Student: The target is a YCII-related domain-containing protein: MFYVLLAHHSPETCPTSHAKTRELLLRMAPEIPGIAGKAGVSIVAGPFVNREHTVVMIVEAERPESVDRFLVESRIPQWNRVHILPSLRMEEVMDEVREAAPLF

The starting nanobody, numbered sequentially along its chain, is: QLQLVESGGGLVQAGGSLRLSCTASGSTGFMGWFRQGPGKEREFVASISADGGKAYYVDSVKGRFTISRDNAKNTLYLQMNSLKSEDTAVYYCAAARIDNMFSMSHWGKGTRVTVSS

Here is the predicted structure of the unmutated complex.
Amino acid sequence: MFYVLLAHHSPETCPTSHAKTRELLLRMAPEIPGIAGKAGVSIVAGPFVNREHTVVMIVEAERPESVDRFLVESRIPQWNRVHILPSLRMEEVMDEVREAAPLF
Amino acid sequence: QLQLVESGGGLVQAGGSLRLSCTASGSTGFMGWFRQGPGKEREFVASISADGGKAYYVDSVKGRFTISRDNAKNTLYLQMNSLKSEDTAVYYCAAARIDNMFSMSHWGKGTRVTVSS
């Protein structure tokens, strides 16, 4: 299953504004591929960053516990509030749309 | 299925040099080297972008190790100089399908490096 991860931090805690956050990110970022692999998580898109201070990432995992372990080990929640959105590819839901009985 | 095969590991005295190679069965995006020392977790060593233009290193190897790639041969290299006993580990090649250092999805079986004092 895919999970869209939206990790939001304040302007004040951003790695560009806060020295301790910067140090943590620089230390952890290169370790993320190994952490993901060990947790059973594949990063399929991102991380992306923006002026809204939101890190956007799409991951794939068989179990939601793998996503939780990945987040704990990567320490992303230590400087972000994380939304975890279980997600499907659009083509997977198109059959439901085609088969749904119309209301009118 | 993308396959990665490491070679070039062996026994070397401290201060010596080794060159590791990793041959991919096809084209890759970002590639990197990770290592696992005795009783330790696997850790990042170095990574390189698809075109070879950007390289990243863990601080403990900066100035001693050089990552490079030859895309015509689908081969990744790690030149290791001034080796220390702390560099003793199994070294793993990793590759992403795209030019994204975080999307490593393919891993080799590793090659052992032993640095004796």

None of these binders has been made or tested, so all structures and outcomes are predictions.

The first candidate is Phe102Met in the binder, whose starting contacts are uncertain. What does it do to predicted affinity?

Tutor: It lowers it. Neither version docks reliably, so contacts cannot explain the drop.

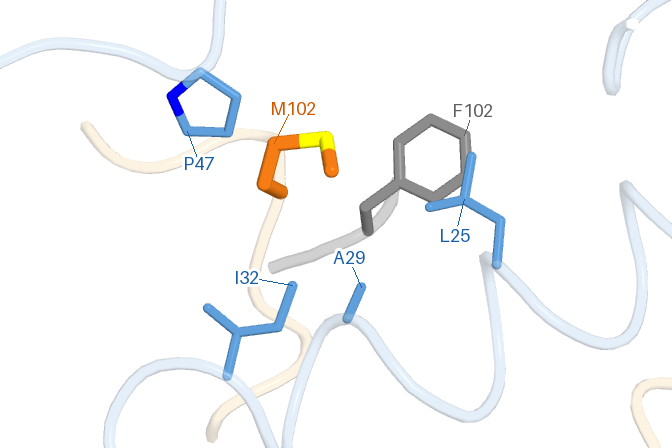
Phe102Met by target Ala29, Ile32 and Pro47, with the old binder overlaid on the new pose (old side chain gray, new orange, target blue). In every panel, a dashed line is a polar contact in that particular model; only those that persist from model to model count as bonds in the text.

Student: Binder Met101 has no dependable contacts either. After Met101Trp, is the binder predicted to attach better?

Tutor: No, less well. Its placement stays uncertain, leaving the cause unclear.

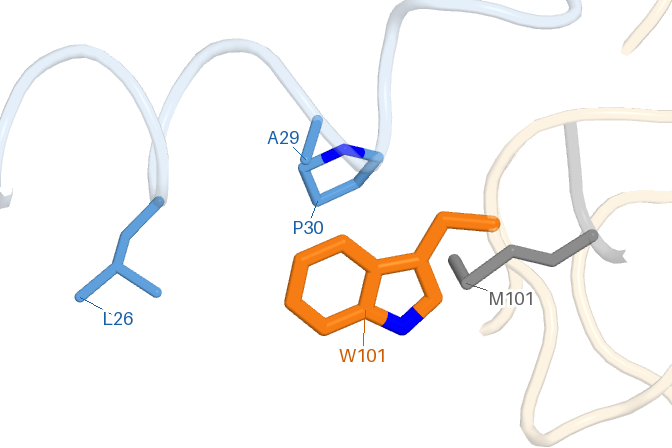
Met101Trp near target Leu26, Ala29 and Pro30.

Student: Phe102Tyr+Ser103Met changes two residues whose partners are also unresolved. Is it a predicted improvement?

Tutor: No, a step backward. There is still no trustworthy pose to interpret, and the starting design remains the current lead.

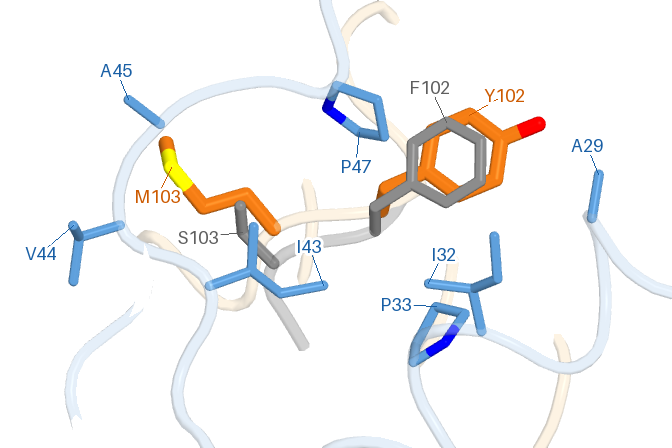
Phe102Tyr+Ser103Met near target Ile32, Ile43 and Pro47.

Student: With Ala55Thr+Ser105Asn, again at positions without established contacts, would the modelled binder hold on more firmly?

Tutor: Yes, far more firmly, and this becomes the current lead. In a now well-defined complex, binder Asn105 rests against target Ser42 and hydrogen-bonds to the backbone of target Ile43, while Thr55 makes no lasting contact. The longer amide plausibly reaches that target strand better than serine can, though neither mutation is tried alone.

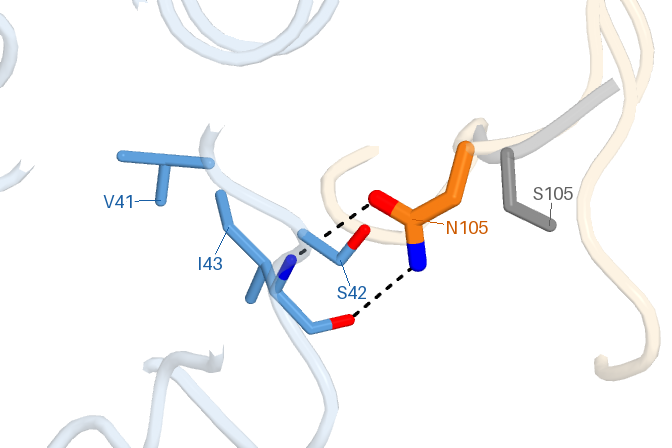
Ser105Asn beside target Val41, Ser42 and Ile43.

Student: In this lead, binder Asn100 hydrogen-bonds to the target's Gly46 backbone, and Phe102 lies against target Ala29, Ile32 and Pro47. Does Asn100Tyr+Phe102Tyr outperform it in predicted binding?

Tutor: No, it underperforms badly. Tyr100 contacts target Gly46 and bonds to the Pro47 backbone, while Tyr102 keeps the old ring's partners and adds target Pro33. Binder Ser103 loses its hydrogen bond to the target's Ile43 backbone. The larger side chains may shift the binder loop, but the blame cannot be divided.

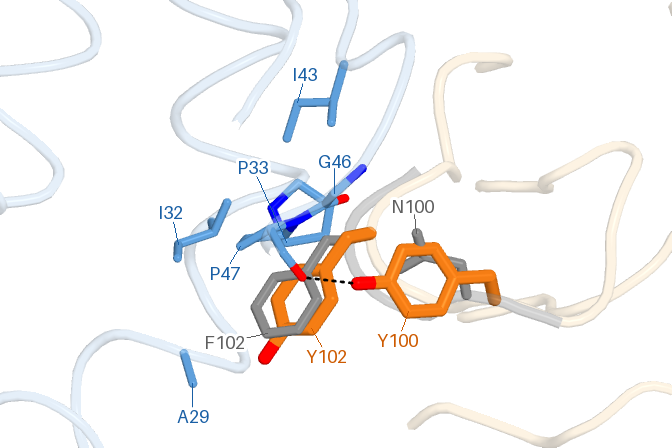
Asn100Tyr+Phe102Tyr among target Ala29, Ile32, Pro33, Gly46 and Pro47.

Student: Binder Met101 only grazes target Ala29, Pro30 and Pro33. How would Met101Ile change predicted engagement?

Tutor: It weakens it sharply, and the pose becomes unreliable. Such light contacts hardly explain that, although branching near the backbone might disturb the loop.

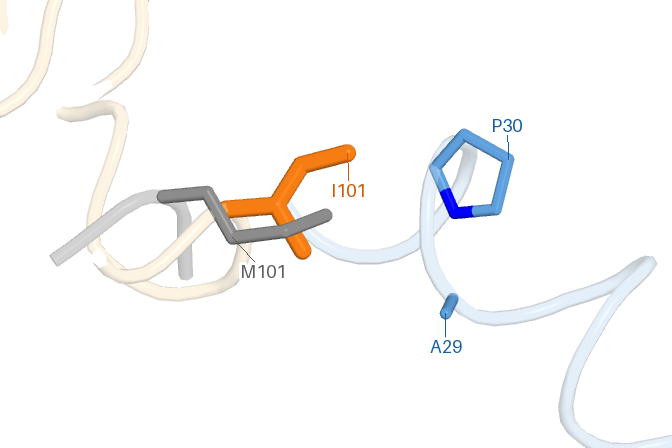
Met101Ile near target Ala29 and Pro30.

Student: Phe102Val+Asn105Tyr replaces the ring against target Ile32 and the amide bonded to target Ile43. What happens to computed affinity?

Tutor: It falls steeply, with no dependable docking. Valine may underfill the hydrophobic patch, tyrosine may crowd the strand, or both.

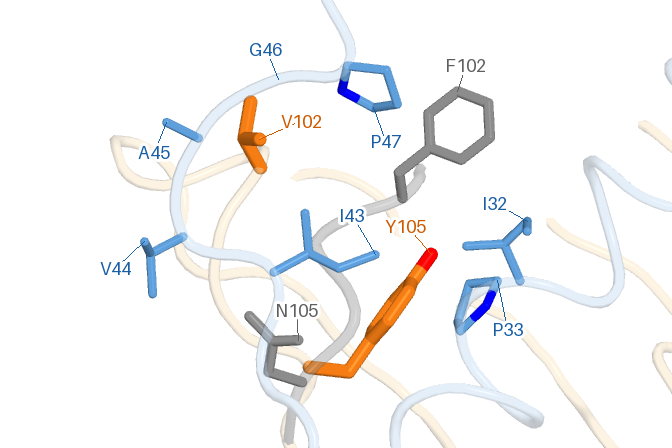
Phe102Val+Asn105Tyr overlaid on the earlier pose, by target Ile32, Ile43 and Pro47.

Student: Met101Asp puts a charge where methionine brushes the target helix. Is attachment expected to improve?

Tutor: No, it is much poorer, and the binder cannot be placed reliably. With tryptophan and isoleucine also losing, this position may prefer a flexible, unbranched, nonpolar chain.

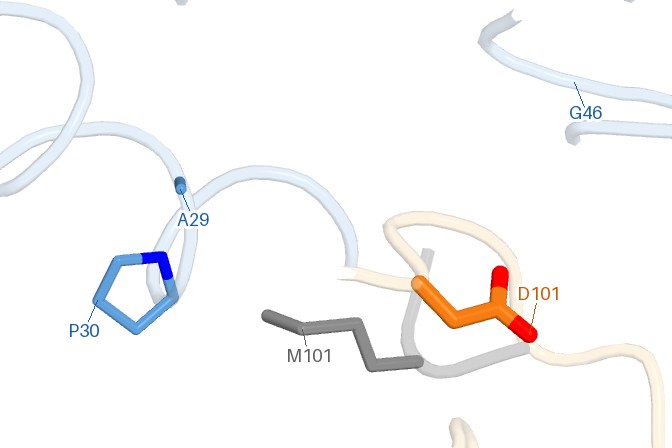
Met101Asp near target Ala29, Pro30 and Gly46.

Student: Binder Ser103 hydrogen-bonds to the backbone of target Ile43. Is Ser103Ala predicted to improve on the current lead?

Tutor: Yes, it is an improvement, and it joins Thr55 and Asn105 in the current lead. Ala103 makes only glancing contact with target Ile43. Perhaps the serine's bond does not repay the cost of stripping water from its hydroxyl, or alanine better suits the loop's shape; the contacts alone do not say.

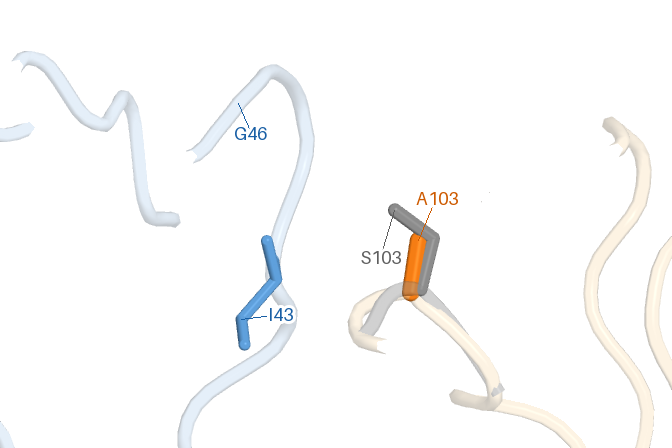
Ser103Ala beside target Ile43 and Gly46.

Student: Binder Asn100 bonds to target Gly46, and binder Met104 leans on target Pro33. Would Asn100Phe+Met104Val give a firmer predicted hold?

Tutor: No, a far looser one, without a credible pose. Phenylalanine's side chain cannot make that hydrogen bond, and valine may fall short of the proline. Either could matter.

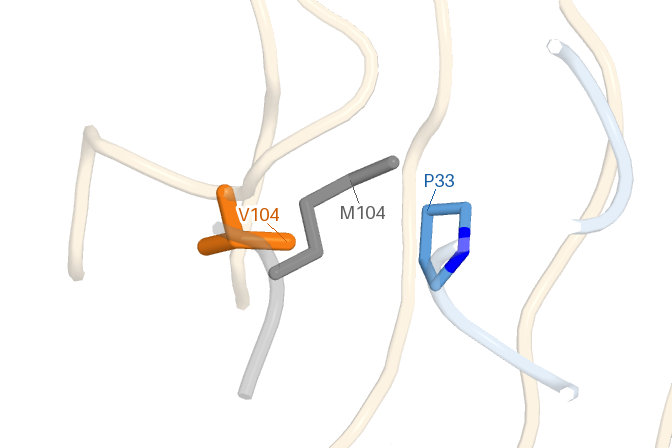
Met104Val beside target Pro33.

Student: Asn100Ile changes only the residue bonded to target Gly46. Is it correct that it beats the current lead in modelled binding?

Tutor: No, it falls far behind, and its contacts become uncertain. This single mutation suggests that the target's loop backbone needs a compact polar partner, which isoleucine cannot provide.

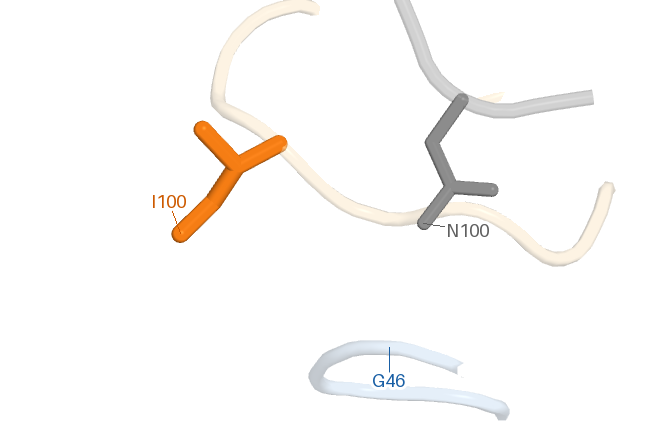
Asn100Ile overlaid on the earlier pose, beside target Gly46.

Student: How would Phe102Asn, replacing the ring against target Ala29, Ile32 and Pro47, alter predicted engagement?

Tutor: It weakens it greatly, and no clear binding arrangement survives. Those three target residues form a nonpolar patch between helix and loop, which a small polar amide probably covers poorly.

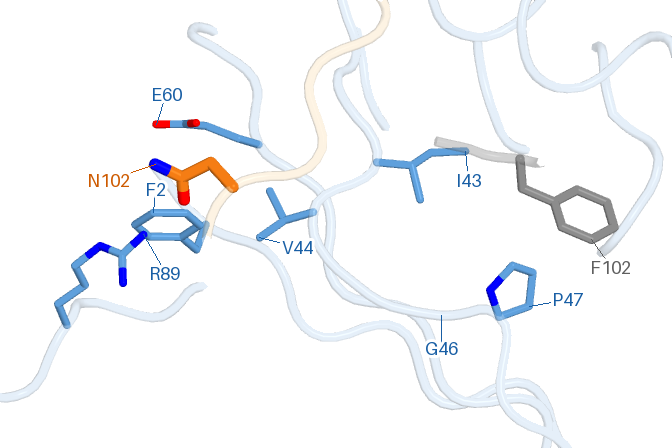
Phe102Asn overlaid on the earlier pose, near target Ile43, Val44, Gly46 and Pro47.

Student: Phe102Val+Asn105Thr alters the residues facing that patch and the target's Ser42 and Ile43. What does it do to expected affinity?

Tutor: It lowers it a great deal, leaving the pose unresolved. Valine is still nonpolar and threonine still polar, so reach and shape may matter at one or both sites.

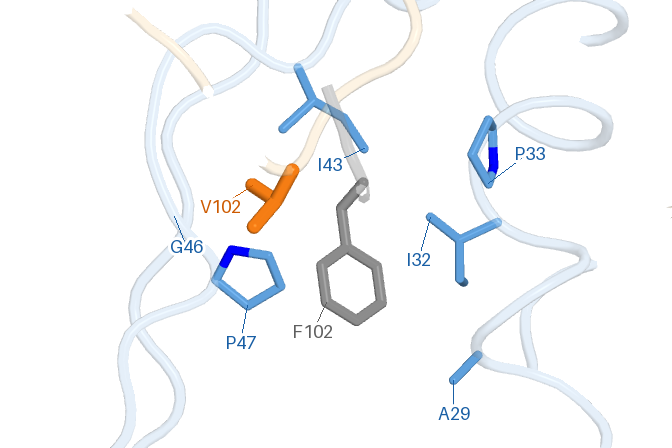
Phe102Val overlaid on the earlier pose, by target Ala29, Ile32 and Pro47.

Student: Asn100Asp+Phe102Ile replaces the partners of target Gly46 and the nonpolar patch. Does the modelled binder attach better?

Tutor: No, far less well, with no reliable placement. Aspartate resembles asparagine in shape, but its charged side chain cannot donate a hydrogen bond, and isoleucine lacks the broad ring. Both are possible causes.

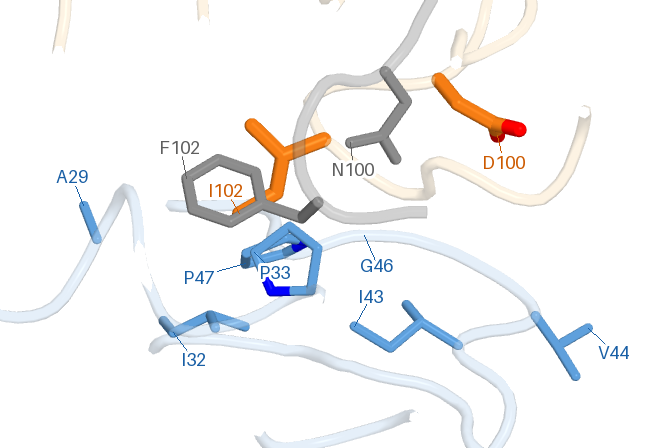
Asn100Asp+Phe102Ile near target Ala29, Ile32, Gly46 and Pro47.

Student: Phe102Ala+Asn105Ser shortens the side chains meeting the target's patch and strand. Is that a predicted improvement?

Tutor: No, a large step backward, and the docking is uncertain. Alanine probably leaves the patch uncovered, while position 105 returns to its starting serine, which may not reach the strand.

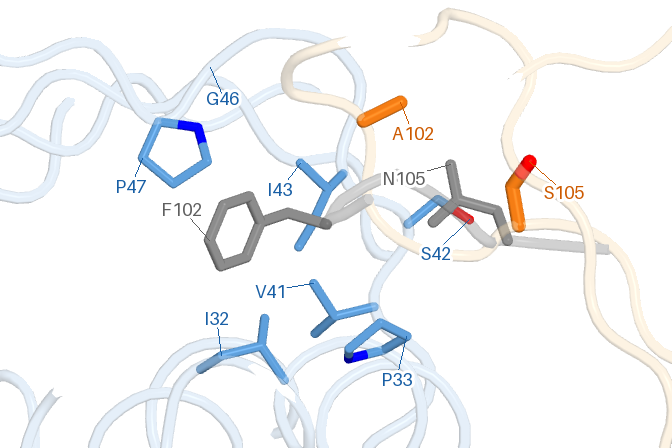
Phe102Ala+Asn105Ser overlaid on the earlier pose, by target Ile32, Ser42, Ile43 and Pro47.

Student: Binder Phe102 covers the patch, and Ala103 just brushes target Ile43. With Phe102Met+Ala103Arg, would the computed grip be firmer?

Tutor: No, much weaker, with no pose to trust. Phe102Met alone also hurts the starting design, and arginine may add bulk and charge where there is little room.

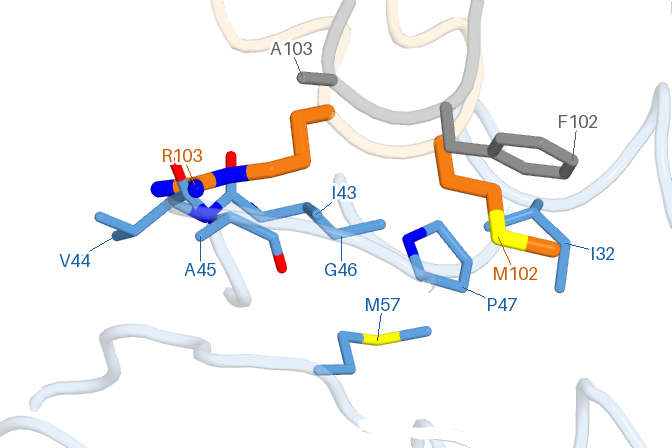
Phe102Met+Ala103Arg overlaid on the earlier pose, near target Ile32, Ile43 and Pro47.

Student: Binder Lys54 has no persistent contact with the target. Does Lys54Arg outperform the current lead in predicted binding?

Tutor: No, it is on par, so lysine stays. Arginine also finds no steady partner, and keeping the same charge away from the interface presumably changes little.

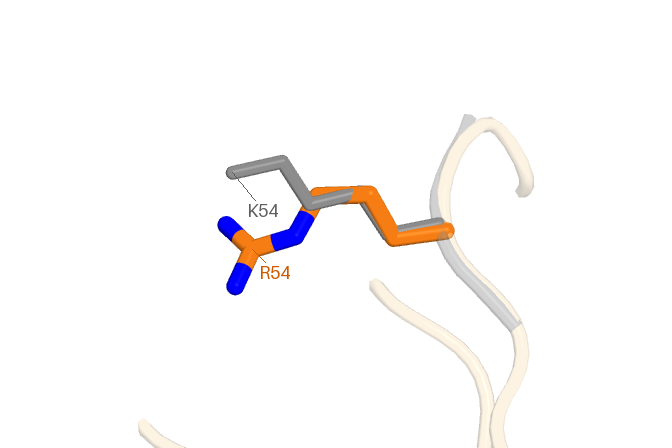
Lys54Arg, with no target residue close enough to draw.

Student: Binder Asn100 and Asn105 bond to the target backbone at Gly46 and Ile43, respectively. How would Asn100Tyr+Asn105Phe change modelled engagement?

Tutor: It weakens it severely, and the binder has no settled position. Swapping both compact amides for rings likely disrupts the close fit to that backbone, though their separate effects are unknown.

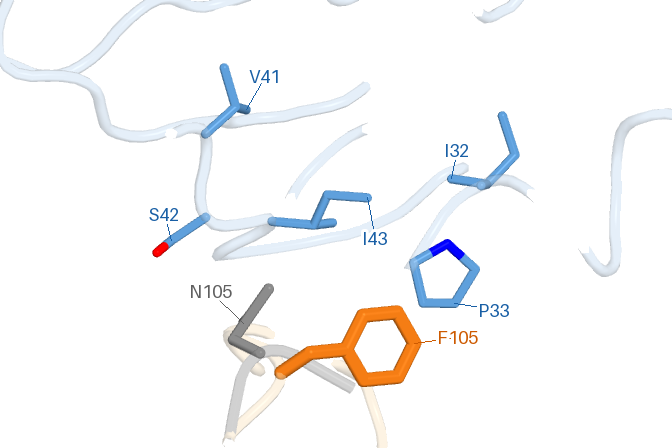
Asn105Phe overlaid on the earlier pose, near target Val41, Ser42 and Ile43.

Student: Which design comes out best overall?

Tutor: Ala55Thr+Ser103Ala+Ser105Asn, which is predicted to bind far better than the start, with a confidently modelled interface: QLQLVESGGGLVQAGGSLRLSCTASGSTGFMGWFRQGPGKEREFVASISADGGKTYYVDSVKGRFTISRDNAKNTLYLQMNSLKSEDTAVYYCAAARIDNMFAMNHWGKGTRVTVSS

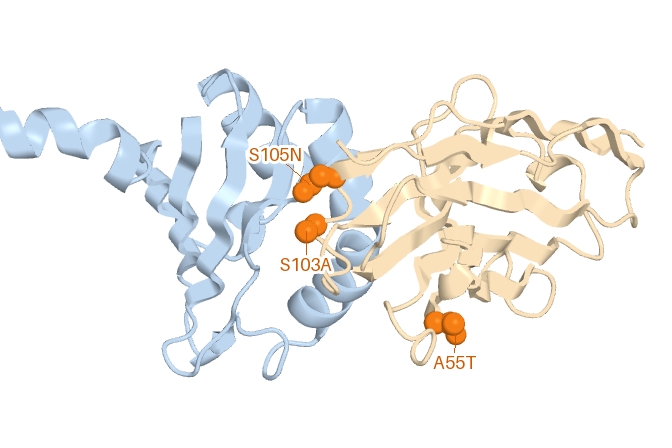
The whole final complex, with the target pale blue, the binder pale orange and the side chains from Ala55Thr+Ser103Ala+Ser105Asn as orange spheres.

Student: What does this target want from a binder?

Tutor: The predictions favor nonpolar cover for its helix and compact hydrogen-bonding groups for the backbone nearby. Binder Phe102 spans target Ala29, Ile32 and Pro47. Binder Phe34, Met104 and Trp107 gather around target Pro33, with Trp107 also reaching target Gly34. Binder Phe44 meets target Pro30 and makes a backbone hydrogen bond to target Glu31, while binder Glu41 forms a salt bridge with target Lys38. Binder positions 34, 41, 44 and 107 are never varied, so their roles rest on the modelled structure alone.

In the binder loop, the predictions favor asparagine at 100 and 105, facing the target backbone at Gly46 and Ile43, along with phenylalanine at 102, flexible methionine at 101 and small alanine at 103. They argue against bulky or nonpolar replacements for the asparagines and smaller or more polar residues at 102, although much of that evidence comes from paired mutations.